The target is a DNA-binding helix-turn-helix protein, or possibly one domain of it.

Target sequence: MNPEEKGNSAAGVILKILRERRNFTYKELSSKLDGVPIDLIIDLESGALPMTNELARKISNLFDVPISLFLK

Its site is a mostly helical surface, addressed here by a 79-residue minibinder with three helices.

Starting binder sequence: HEEEEEEEEEEEERRLEERSRRLSNFSARVLRNLYRNVYNMLMAALREGNPEQAHLIDILRYMLPKIRIAIEAAEAAEQ

Here is the predicted structure of the unmutated complex.
């Protein structure tokens, strides 16, 4: 296991910060992302799953931020 | 009745937040890289001086101290 890959998705940190800034619940965020499951949002925020380009596009559009925040 | 529904939703949200917190596992190295990238993006936006970027600048300024706190927590855990 490559240690540099552990916790490799910083996009989840940004998603959590943006959600908390707007004071969205997980239920509200799921709805605003066209029904993305709450379990998936939690996995993204925690770093358990990588953020896909499709999700990065939806999230960047929702929060009106550059998609590049999520792709690095 | 409305109060009961609101209390149930708040309790569910609290459980989901706790689950997210328990699962979080970002290394200090990854968080420091994120901080650097956000900082560089903020500095570039400030250098441009484009008023249409005011919203982005506000968000980037908001994120940096939050990321800093996460870095410090991760560094403490890795000691």
């Amino acid at each position: 296991m490559n240690p540099e890959e552990k916790g490799n998705s910083a996009a989840g940190v940004i998603l959590k910060i943006l959600r908390e800034r707007r004071n969205f619940t997980y239920k509200e965020l799921s709805s605003k992302l066209d029904g993305v499951p709450i379990d998936l949002i939690i996995d993204l925020e925690s770093g358990a799953l990588p953020m896909t380009n499709e999700l990065a596009r939806k999230i960047s559009n929702l929060f009106d931020v550059p998609i590049s925040l999520f792709l690095k | 009745h409305e109060e009961e529904e609101e209390e149930e939703e708040e309790e569910e949200e609290r459980r989901l937040e706790e689950r997210s917190r328990r699962l979080s596992n970002f290394s200090a190295r990854v968080l420091r890289n994120l901080y650097r990238n956000v900082y560089n993006m903020l500095m570039a936006a400030l250098r441009e001086g484009n008023p249409e970027q005011a919203h982005l600048i506000d968000i980037l300024r908001y994120m940096l101290p939050k990321i800093r706190i996460a870095i410090e927590a991760a560094e403490a855990a890795e000691q």

The binder's first helix lies against target Tyr26, Ile42 and the charged residues around them, while its second and third helices cover a hydrophobic patch that includes target Val13, Ile14, Ile17 and Leu69. All structures and binding changes described here are computed predictions, not laboratory observations. Each design is compared with the parent, the best binder so far. Substituted residues always belong to the binder, and the residues they touch belong to the target.

In R19K+I59V+I67K, the residues replaced are Arg19, which forms a salt bridge with target Asp39 and rests on Ile42; Ile59, which lies against Arg21 and Val65; and Ile67, which grazes Ile17. True or false: this design binds less tightly than the starting binder?

Result: True, it is predicted to bind far less tightly. No reliable bound structure emerges, so contacts cannot show which substitution is responsible.

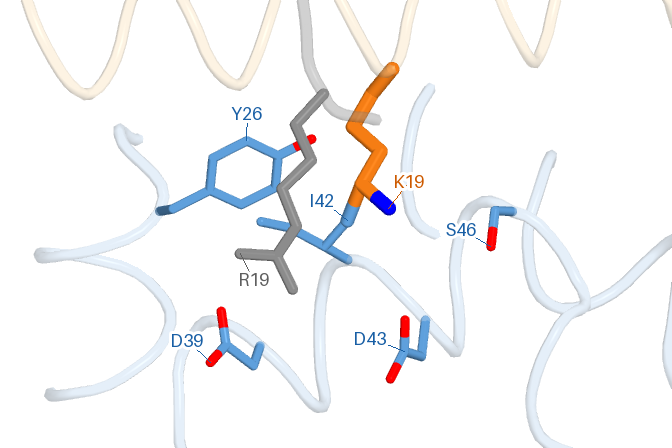
R19K is shown near target Asp39 and Ile42, with the old side chain gray, the new one orange and target residues blue. Throughout, dashed lines are the polar contacts of just the one model drawn; some don't hold up in repeat predictions, and the text doesn't count them.

Binder Phe26 spreads from a loop across target Ala10, Val13, Glu45 and their neighbors, Val38 brushes Leu69, and Leu56 sits on Pro66. Is F26S+V38I+L56R a help, a hindrance or neither?

Result: A hindrance to predicted binding. Ile38 and Arg56 keep the old contacts, but Ser26 only skims target Ser9 and Val13, and binder Asn25 loses its backbone hydrogen bond to Ser46. Removing the broad aromatic ring is the likeliest cause.

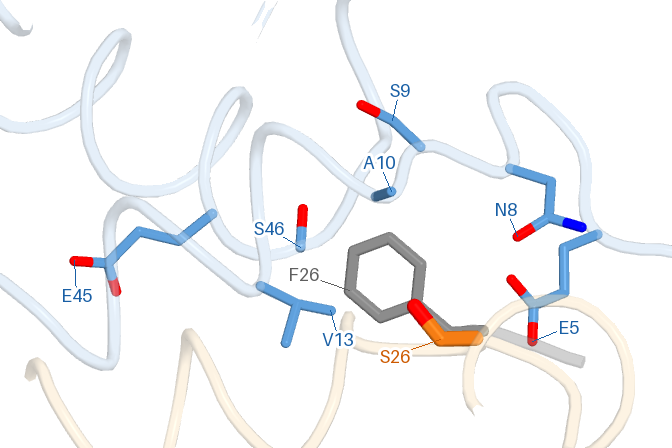
F26S is shown with target Ala10, Val13, Glu45 and Ser46.

Binder Glu13 pairs with target Arg19, touches Thr25 and hydrogen-bonds to the Tyr26 backbone. Leu56 meets Pro66, and Tyr62 covers Ile17 and Arg21. Should E13L+L56Q+Y62F go into affinity maturation?

Result: No, it is predicted to undermine binding. Gln56 and Phe62 retain their partners, but Leu13 holds no lasting contact, and binder Leu16 and Glu17 lose contacts too. Glutamate probably anchors the first helix through polar bonds that leucine cannot make.

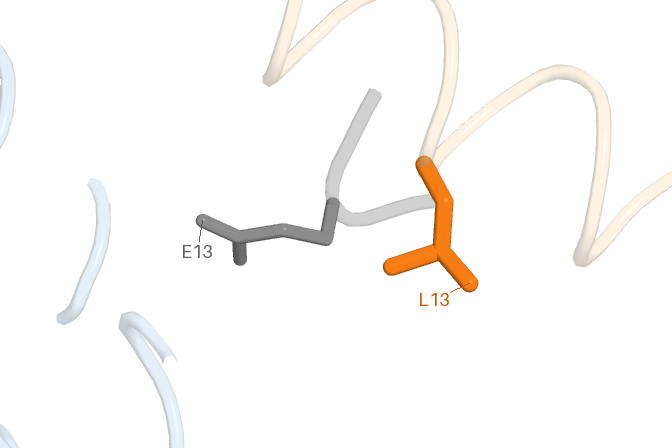
E13L is shown with the old binder laid onto the new pose and no target residue close enough to draw.

Binder Leu16 nestles among target Tyr26, Ile38 and Ile42, and Val30 touches Ala10. For someone ordering L16K+V30S, would it bind better or worse than the parent?

Result: Neither, predicted binding is about the same, and the parent stays. Ser30 hardly reaches target Ala10, but Lys16 keeps leucine's partners, presumably using the hydrocarbon part of its side chain.

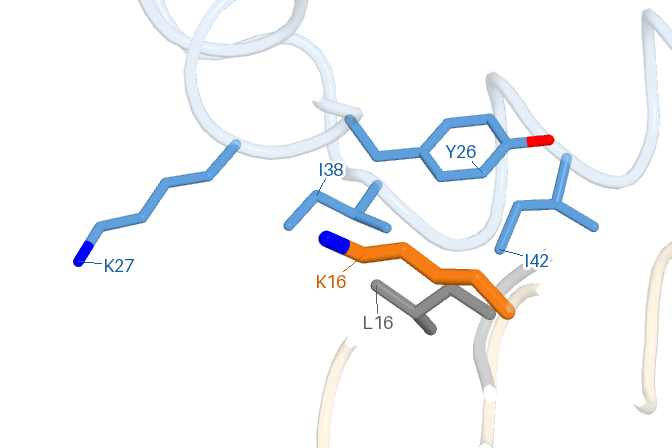
L16K is shown with target Tyr26, Lys27, Ile38 and Ile42.

Imagine R19T+S20N+L56F, which replaces binder Arg19 at target Asp39 and Ile42, Ser20 with its hydrogen bonds to Tyr26 and Glu45, and Leu56 on Pro66. How would affinity compare?

Result: Computed affinity is roughly unchanged, and the design is not kept. Thr19 gives up the salt bridge, Asn20 preserves the hydrogen bonds, and Phe56 reaches target Val65 and Leu69 as well as Pro66. A loss on the first helix may offset a gain on the third.

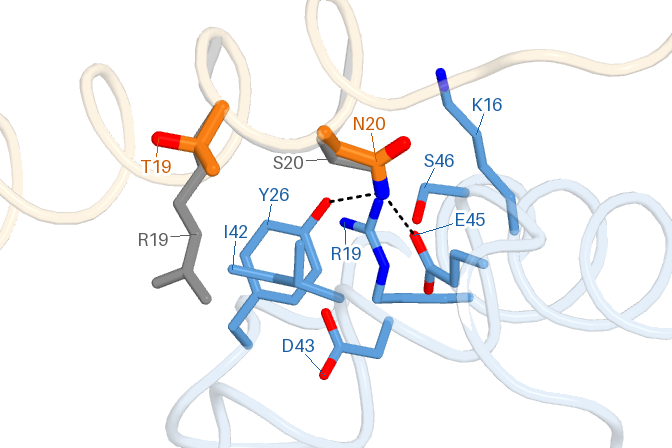
S20N and R19T are shown with target Tyr26, Ile42 and Glu45.

Binder Glu3 has no stable partner, Asn37 just reaches target Lys72, and Leu56 rests on Pro66. What does E3Q+N37F+L56F do to affinity?

Result: It raises predicted affinity, and all three substitutions pass into the new parent. Phe37 lies against target Leu69 and Lys72, and Phe56 covers Val65, Pro66 and Leu69, although binder Asn25 loses its backbone bond. With Gln3 still out of contact, burial of more hydrophobic surface by the rings is the likely reason, but no substitution is tested alone.

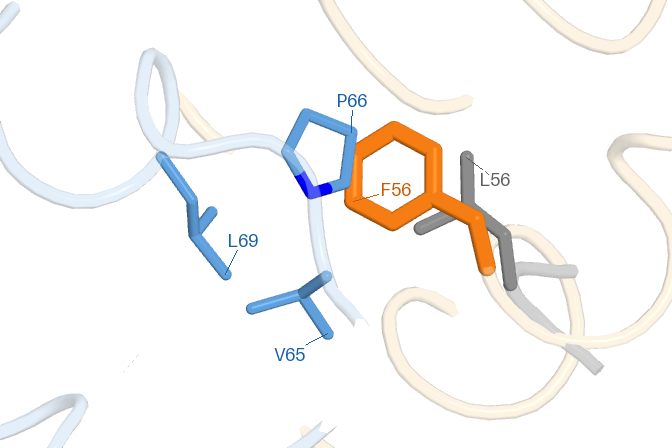
L56F is shown with target Val65, Pro66 and Leu69.

Binder Glu17 pairs with target Arg19 and touches Tyr26, close to the like charge of target Glu20. Met63 fits against Ile14, Ile17 and Leu69. True or false: E17Y+M63W binds less tightly than the parent?

Result: True, modelled binding is much weaker, with no dependable pose. Tryptophan may be too bulky for the hydrophobic patch, and tyrosine cannot keep the salt bridge.

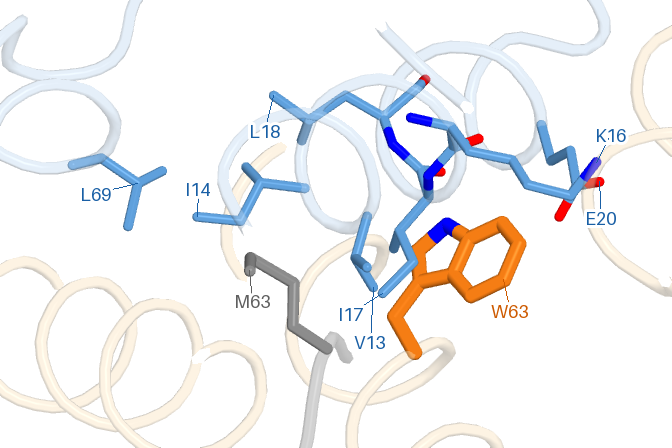
M63W is laid onto the earlier design's pose, near target Ile14, Ile17, Leu18 and Leu69.

Binder Arg19 engages target Asp39 and Ile42, while Phe56 spans Val65, Pro66 and Leu69. What is the verdict on R19L+F56V: help, hindrance or neither?

Result: A large predicted hindrance, and the binder cannot be placed with confidence. Losing this salt bridge was tolerated when Phe56 arrived with it, so giving up both charge and ring may be too much.

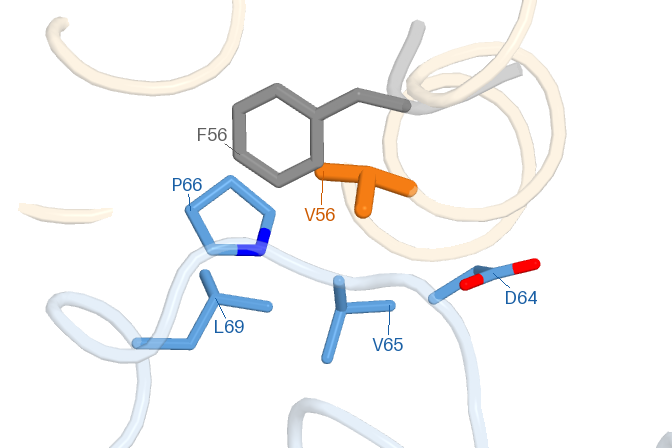
F56V is shown with target Asp64, Val65, Pro66 and Leu69.

Binder Glu13 holds target Arg19, Thr25 and the Tyr26 backbone, and Ile59 leans on Val65. Does E13R+I59P belong in affinity maturation?

Result: No, it is expected to undermine binding severely. There is no trustworthy pose to inspect, but arginine would face a like charge at target Arg19, and proline could distort the third helix.

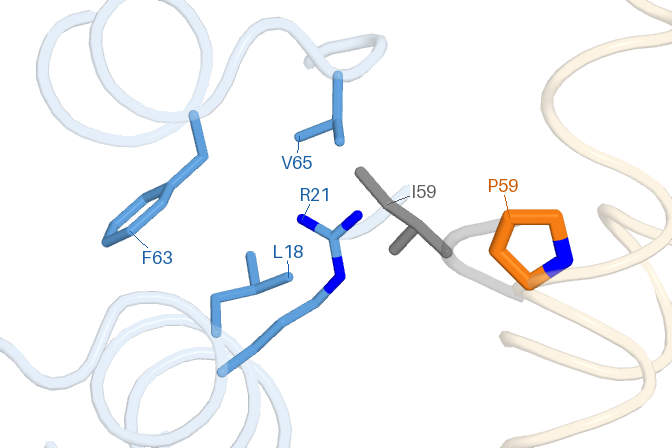
I59P is laid onto the earlier design's pose, near target Leu18, Arg21 and Val65.

Binder Ser20 hydrogen-bonds to target Tyr26, and Met63 contacts Ile14, Ile17 and Leu69. If S20E+M63L were ordered, would it bind better or worse than the parent?

Result: Better, predicted binding improves, and this design becomes the parent. Binder Glu20 forms a salt bridge with target Lys16 and lies along Ile42, Ser46 and the like-charged Glu45. Leu63 keeps methionine's partners and adds Leu18, while binder Ile59 gains Leu18 and Arg21. The new charge pair, the closer hydrophobic fit or both seem to outweigh the loss of binder Glu17's salt bridge.

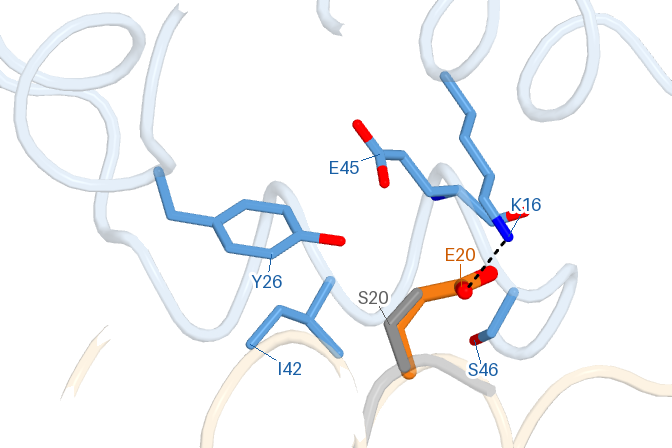
S20E is shown with target Lys16, Tyr26, Ile42, Glu45 and Ser46.

Picture R19I+F37R+K66R, replacing binder Arg19 at target Asp39 and Ile42, Phe37 at Leu69 and Lys72, and Lys66 at Ile17. How would its affinity compare?

Result: Predicted affinity is far lower, and the binding mode is unresolved. Removing a salt bridge while placing a positive charge near target Lys72 could contribute, as could the change at position 66.

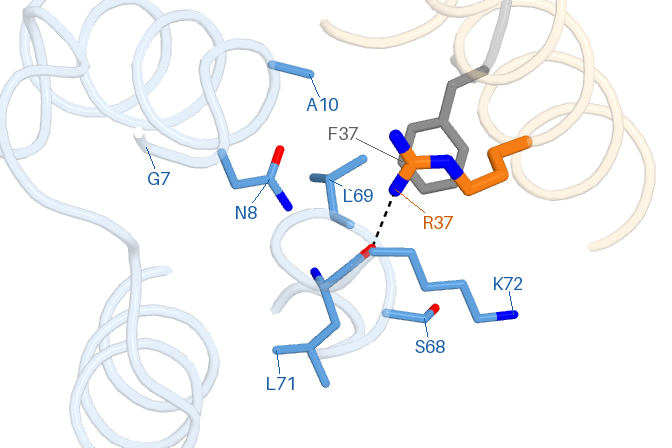
F37R is shown with target Ser68, Leu69, Leu71 and Lys72.

Binder Leu63 sits among target Ile14, Ile17, Leu18 and Leu69, with Ile67 at the edge of Ile17. What does L63Y+I67F do to affinity?

Result: It sharply reduces computed affinity and leaves no credible pose. Together with the earlier tryptophan design, this suggests that position 63 lacks room for a large ring, though both designs carry a second substitution.

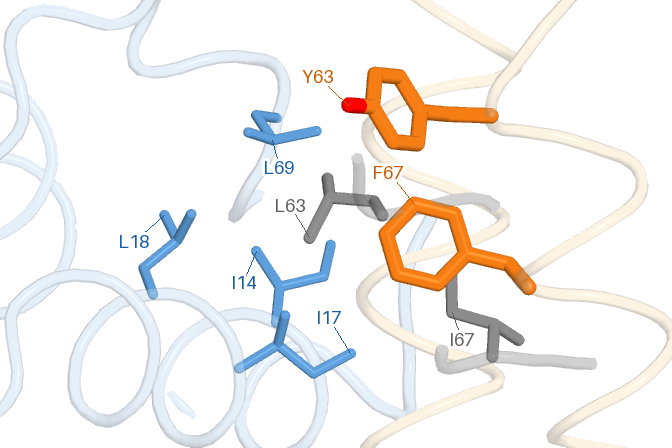
L63Y and I67F are laid onto the earlier design's pose, near target Ile14, Ile17, Leu18 and Leu69.

Binder Glu13 engages target Arg19, Thr25 and Tyr26, Leu31 touches Val13, and Ile59 fits against Leu18, Arg21 and Val65. True or false: E13Y+L31V+I59T binds less tightly than the parent?

Result: True, according to the prediction. Tyr13 and Val31 make no sustained contact, and Thr59 only grazes isoleucine's partners. The grip appears to loosen on every helix, despite a new salt bridge from binder Asp58 to target Arg21.

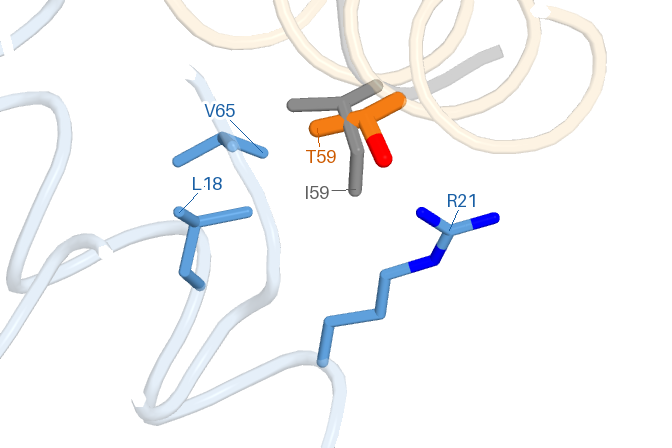
I59T is shown with target Leu18, Arg21 and Val65.

Binder Leu23 skims target Ile42, Asp43 and Ser46, Phe56 covers Val65 and Pro66, and Ile59 meets Leu18, Arg21 and Val65. Does L23F+F56H+I59E help, hinder or do neither?

Result: It greatly hinders modelled binding, even though His56 hydrogen-bonds to the target Asp64 backbone and Glu59 pairs with Arg21. Phe23 only brushes Ser46, position 59 loses Leu18, and binder Glu13 loses its polar bonds. The new bonds probably fail to repay the cost of moving polar groups out of water onto a hydrophobic surface.

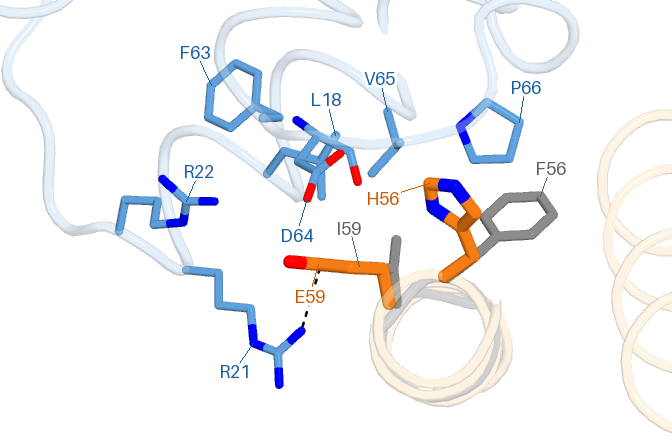
I59E and F56H are shown with target Leu18, Arg21, Asp64, Val65 and Pro66.

Binder Glu9 now scarcely reaches target Lys27, while Phe26 contacts Ala10, Val13 and Glu45 through Gly47. Should affinity maturation include E9F+F26V?

Result: No, it is predicted to weaken binding. Phe9 finds no steady partner, Val26 retains only target Val13, and binder Glu13 loses its salt bridge. Like serine, valine seems too small to replace the ring, so hydrophobicity alone is probably insufficient.

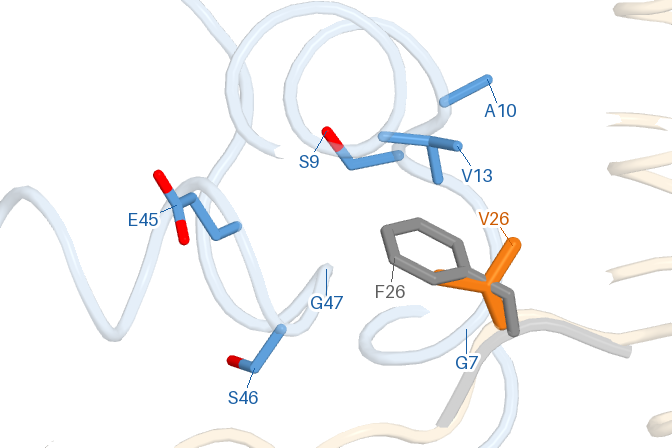
F26V is shown with target Ala10, Val13, Glu45, Ser46 and Gly47.

Binder Arg19 meets target Asp39 and Ile42, Val30 grazes Ala10, and Phe37 rests on Leu69 and Lys72. Would ordering R19I+V30D+F37R bring better or worse binding?

Result: Worse, predicted binding drops. Arg37 touches target Lys72 and hydrogen-bonds to the backbone of Ser68, Leu69 and Leu71, but Ile19 and Asp30 make only glancing contacts. The Asp39 salt bridge and binder Glu13's polar bonds disappear, suggesting that a loosened first helix outweighs the new bonds.

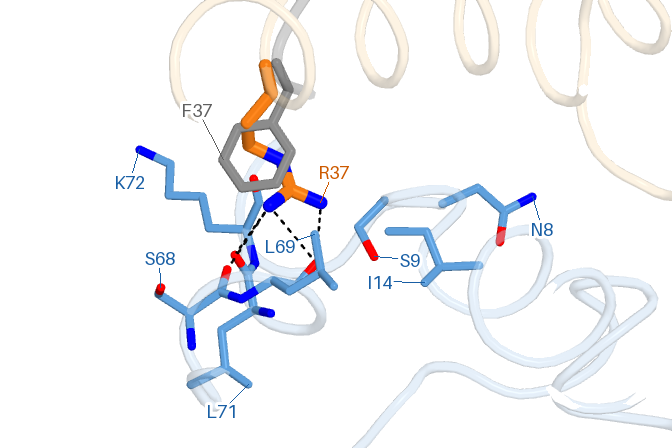
F37R is shown with target Ile14, Ser68, Leu69, Leu71 and Lys72.

Binder Asn25 brushes target Ser46, Phe26 spans Ala10, Val13 and Glu45 through Gly47, and Leu34 covers Ala10, Val13 and Ile14. Imagine N25R+F26Y+L34K: how would affinity compare?

Result: Expected affinity is comparable, and the parent is retained. Arg25 pairs with target Glu4 and bonds to the Ser46 backbone, Tyr26 keeps the ring contacts while adding backbone hydrogen bonds, and Lys34 bonds to the backbone of Ser9 and Leu69. These gains may be cancelled by lost packing, as position 34 leaves Val13 and binder Phe37 leaves Leu69.

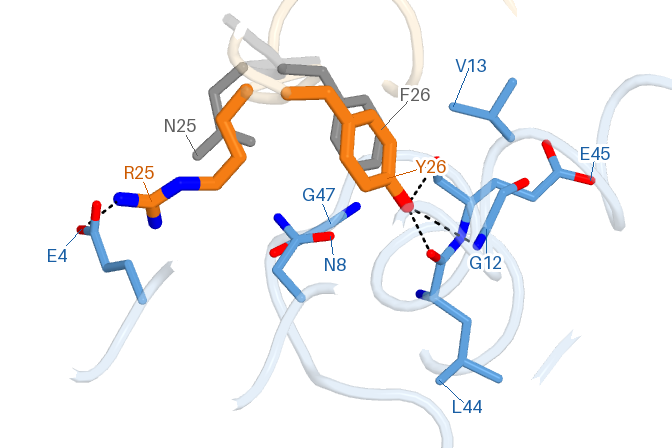
F26Y and N25R are shown with target Glu4, Gly12, Val13, Glu45 and Gly47.

Binder Leu34 lies on target Ala10, Val13 and Ile14, His55 hydrogen-bonds to the backbone of Phe63 and Asp64, and Ile59 contacts Leu18, Arg21 and Val65. What does L34M+H55K+I59A do to affinity?

Result: It greatly reduces predicted affinity, and no convincing complex forms. Alanine may leave a gap where isoleucine sat, but there are no contacts to separate that from the other changes.

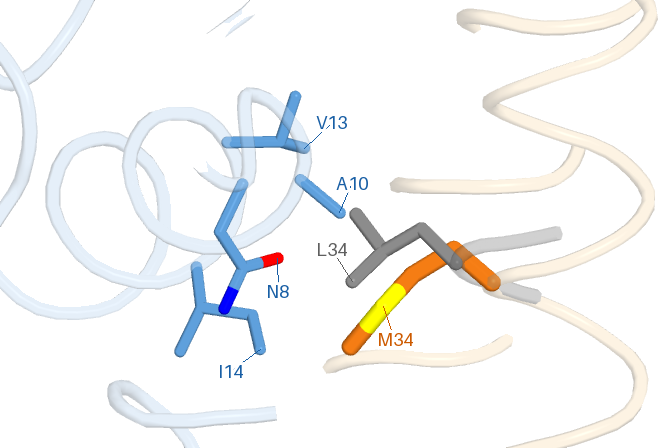
L34M is shown with target Asn8, Ala10, Val13 and Ile14.

Binder Leu16 reaches target Tyr26, Ile38 and Ile42, and Ser24 sits against Ser46. True or false: L16V+S24D binds less tightly than the parent?

Result: True, computed binding is weaker. Val16 loses target Ile38, Asp24 hardly meets Ser46, and binder Glu13 loses its contacts. Since lysine was tolerated at position 16, valine may simply be too short, although Asp24 could also contribute.

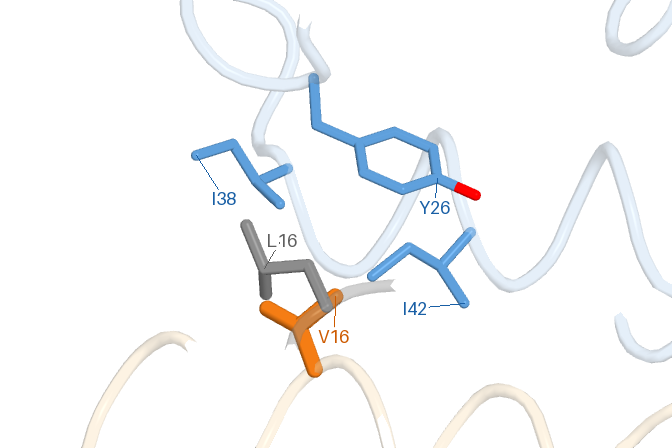
L16V is shown with target Tyr26, Ile38 and Ile42.

The best design overall carries E3Q+S20E+N37F+L56F+M63L. It is predicted to bind better than the starting binder, and its interface is modelled with confidence.

Final binder sequence: HEQEEEEEEEEEERRLEERERRLSNFSARVLRNLYRFVYNMLMAALREGNPEQAHFIDILRYLLPKIRIAIEAAEAAEQ

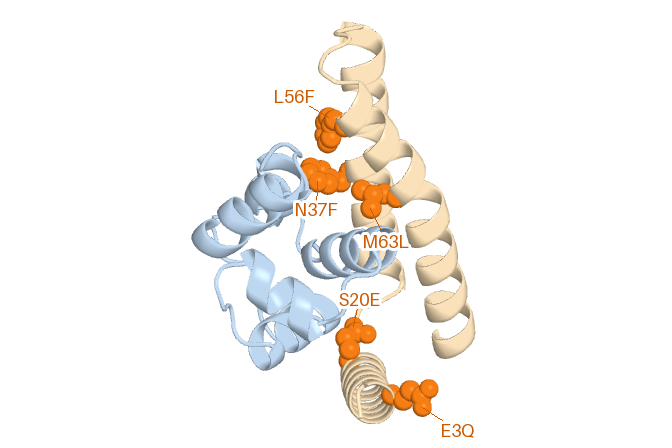
The final complex is shown with the target pale blue, the binder pale orange and side chains that differ from the start as orange spheres.

What does this target want from a binder? Because substitutions always came in groups, preferences at single positions are inferences. On the hydrophobic patch, the predictions favor medium-sized aliphatic side chains at binder positions 59 and 63, flanked by phenylalanines at 37 and 56 near target Leu69 and Pro66. In the binder's loop they favor an aromatic ring, phenylalanine or tyrosine, at position 26.

Along the first helix, they favor complementary charges: binder Glu13 with target Arg19, binder Glu20 with target Lys16 and, less strictly, binder Arg19 with target Asp39. Position 16 appears to need enough length to reach target Ile38. The predictions argue against replacing binder Glu13, shrinking position 26, putting a large ring at 63, or making 59 smaller or polar. They also give no reason to trade hydrophobic packing for extra hydrogen bonds or salt bridges.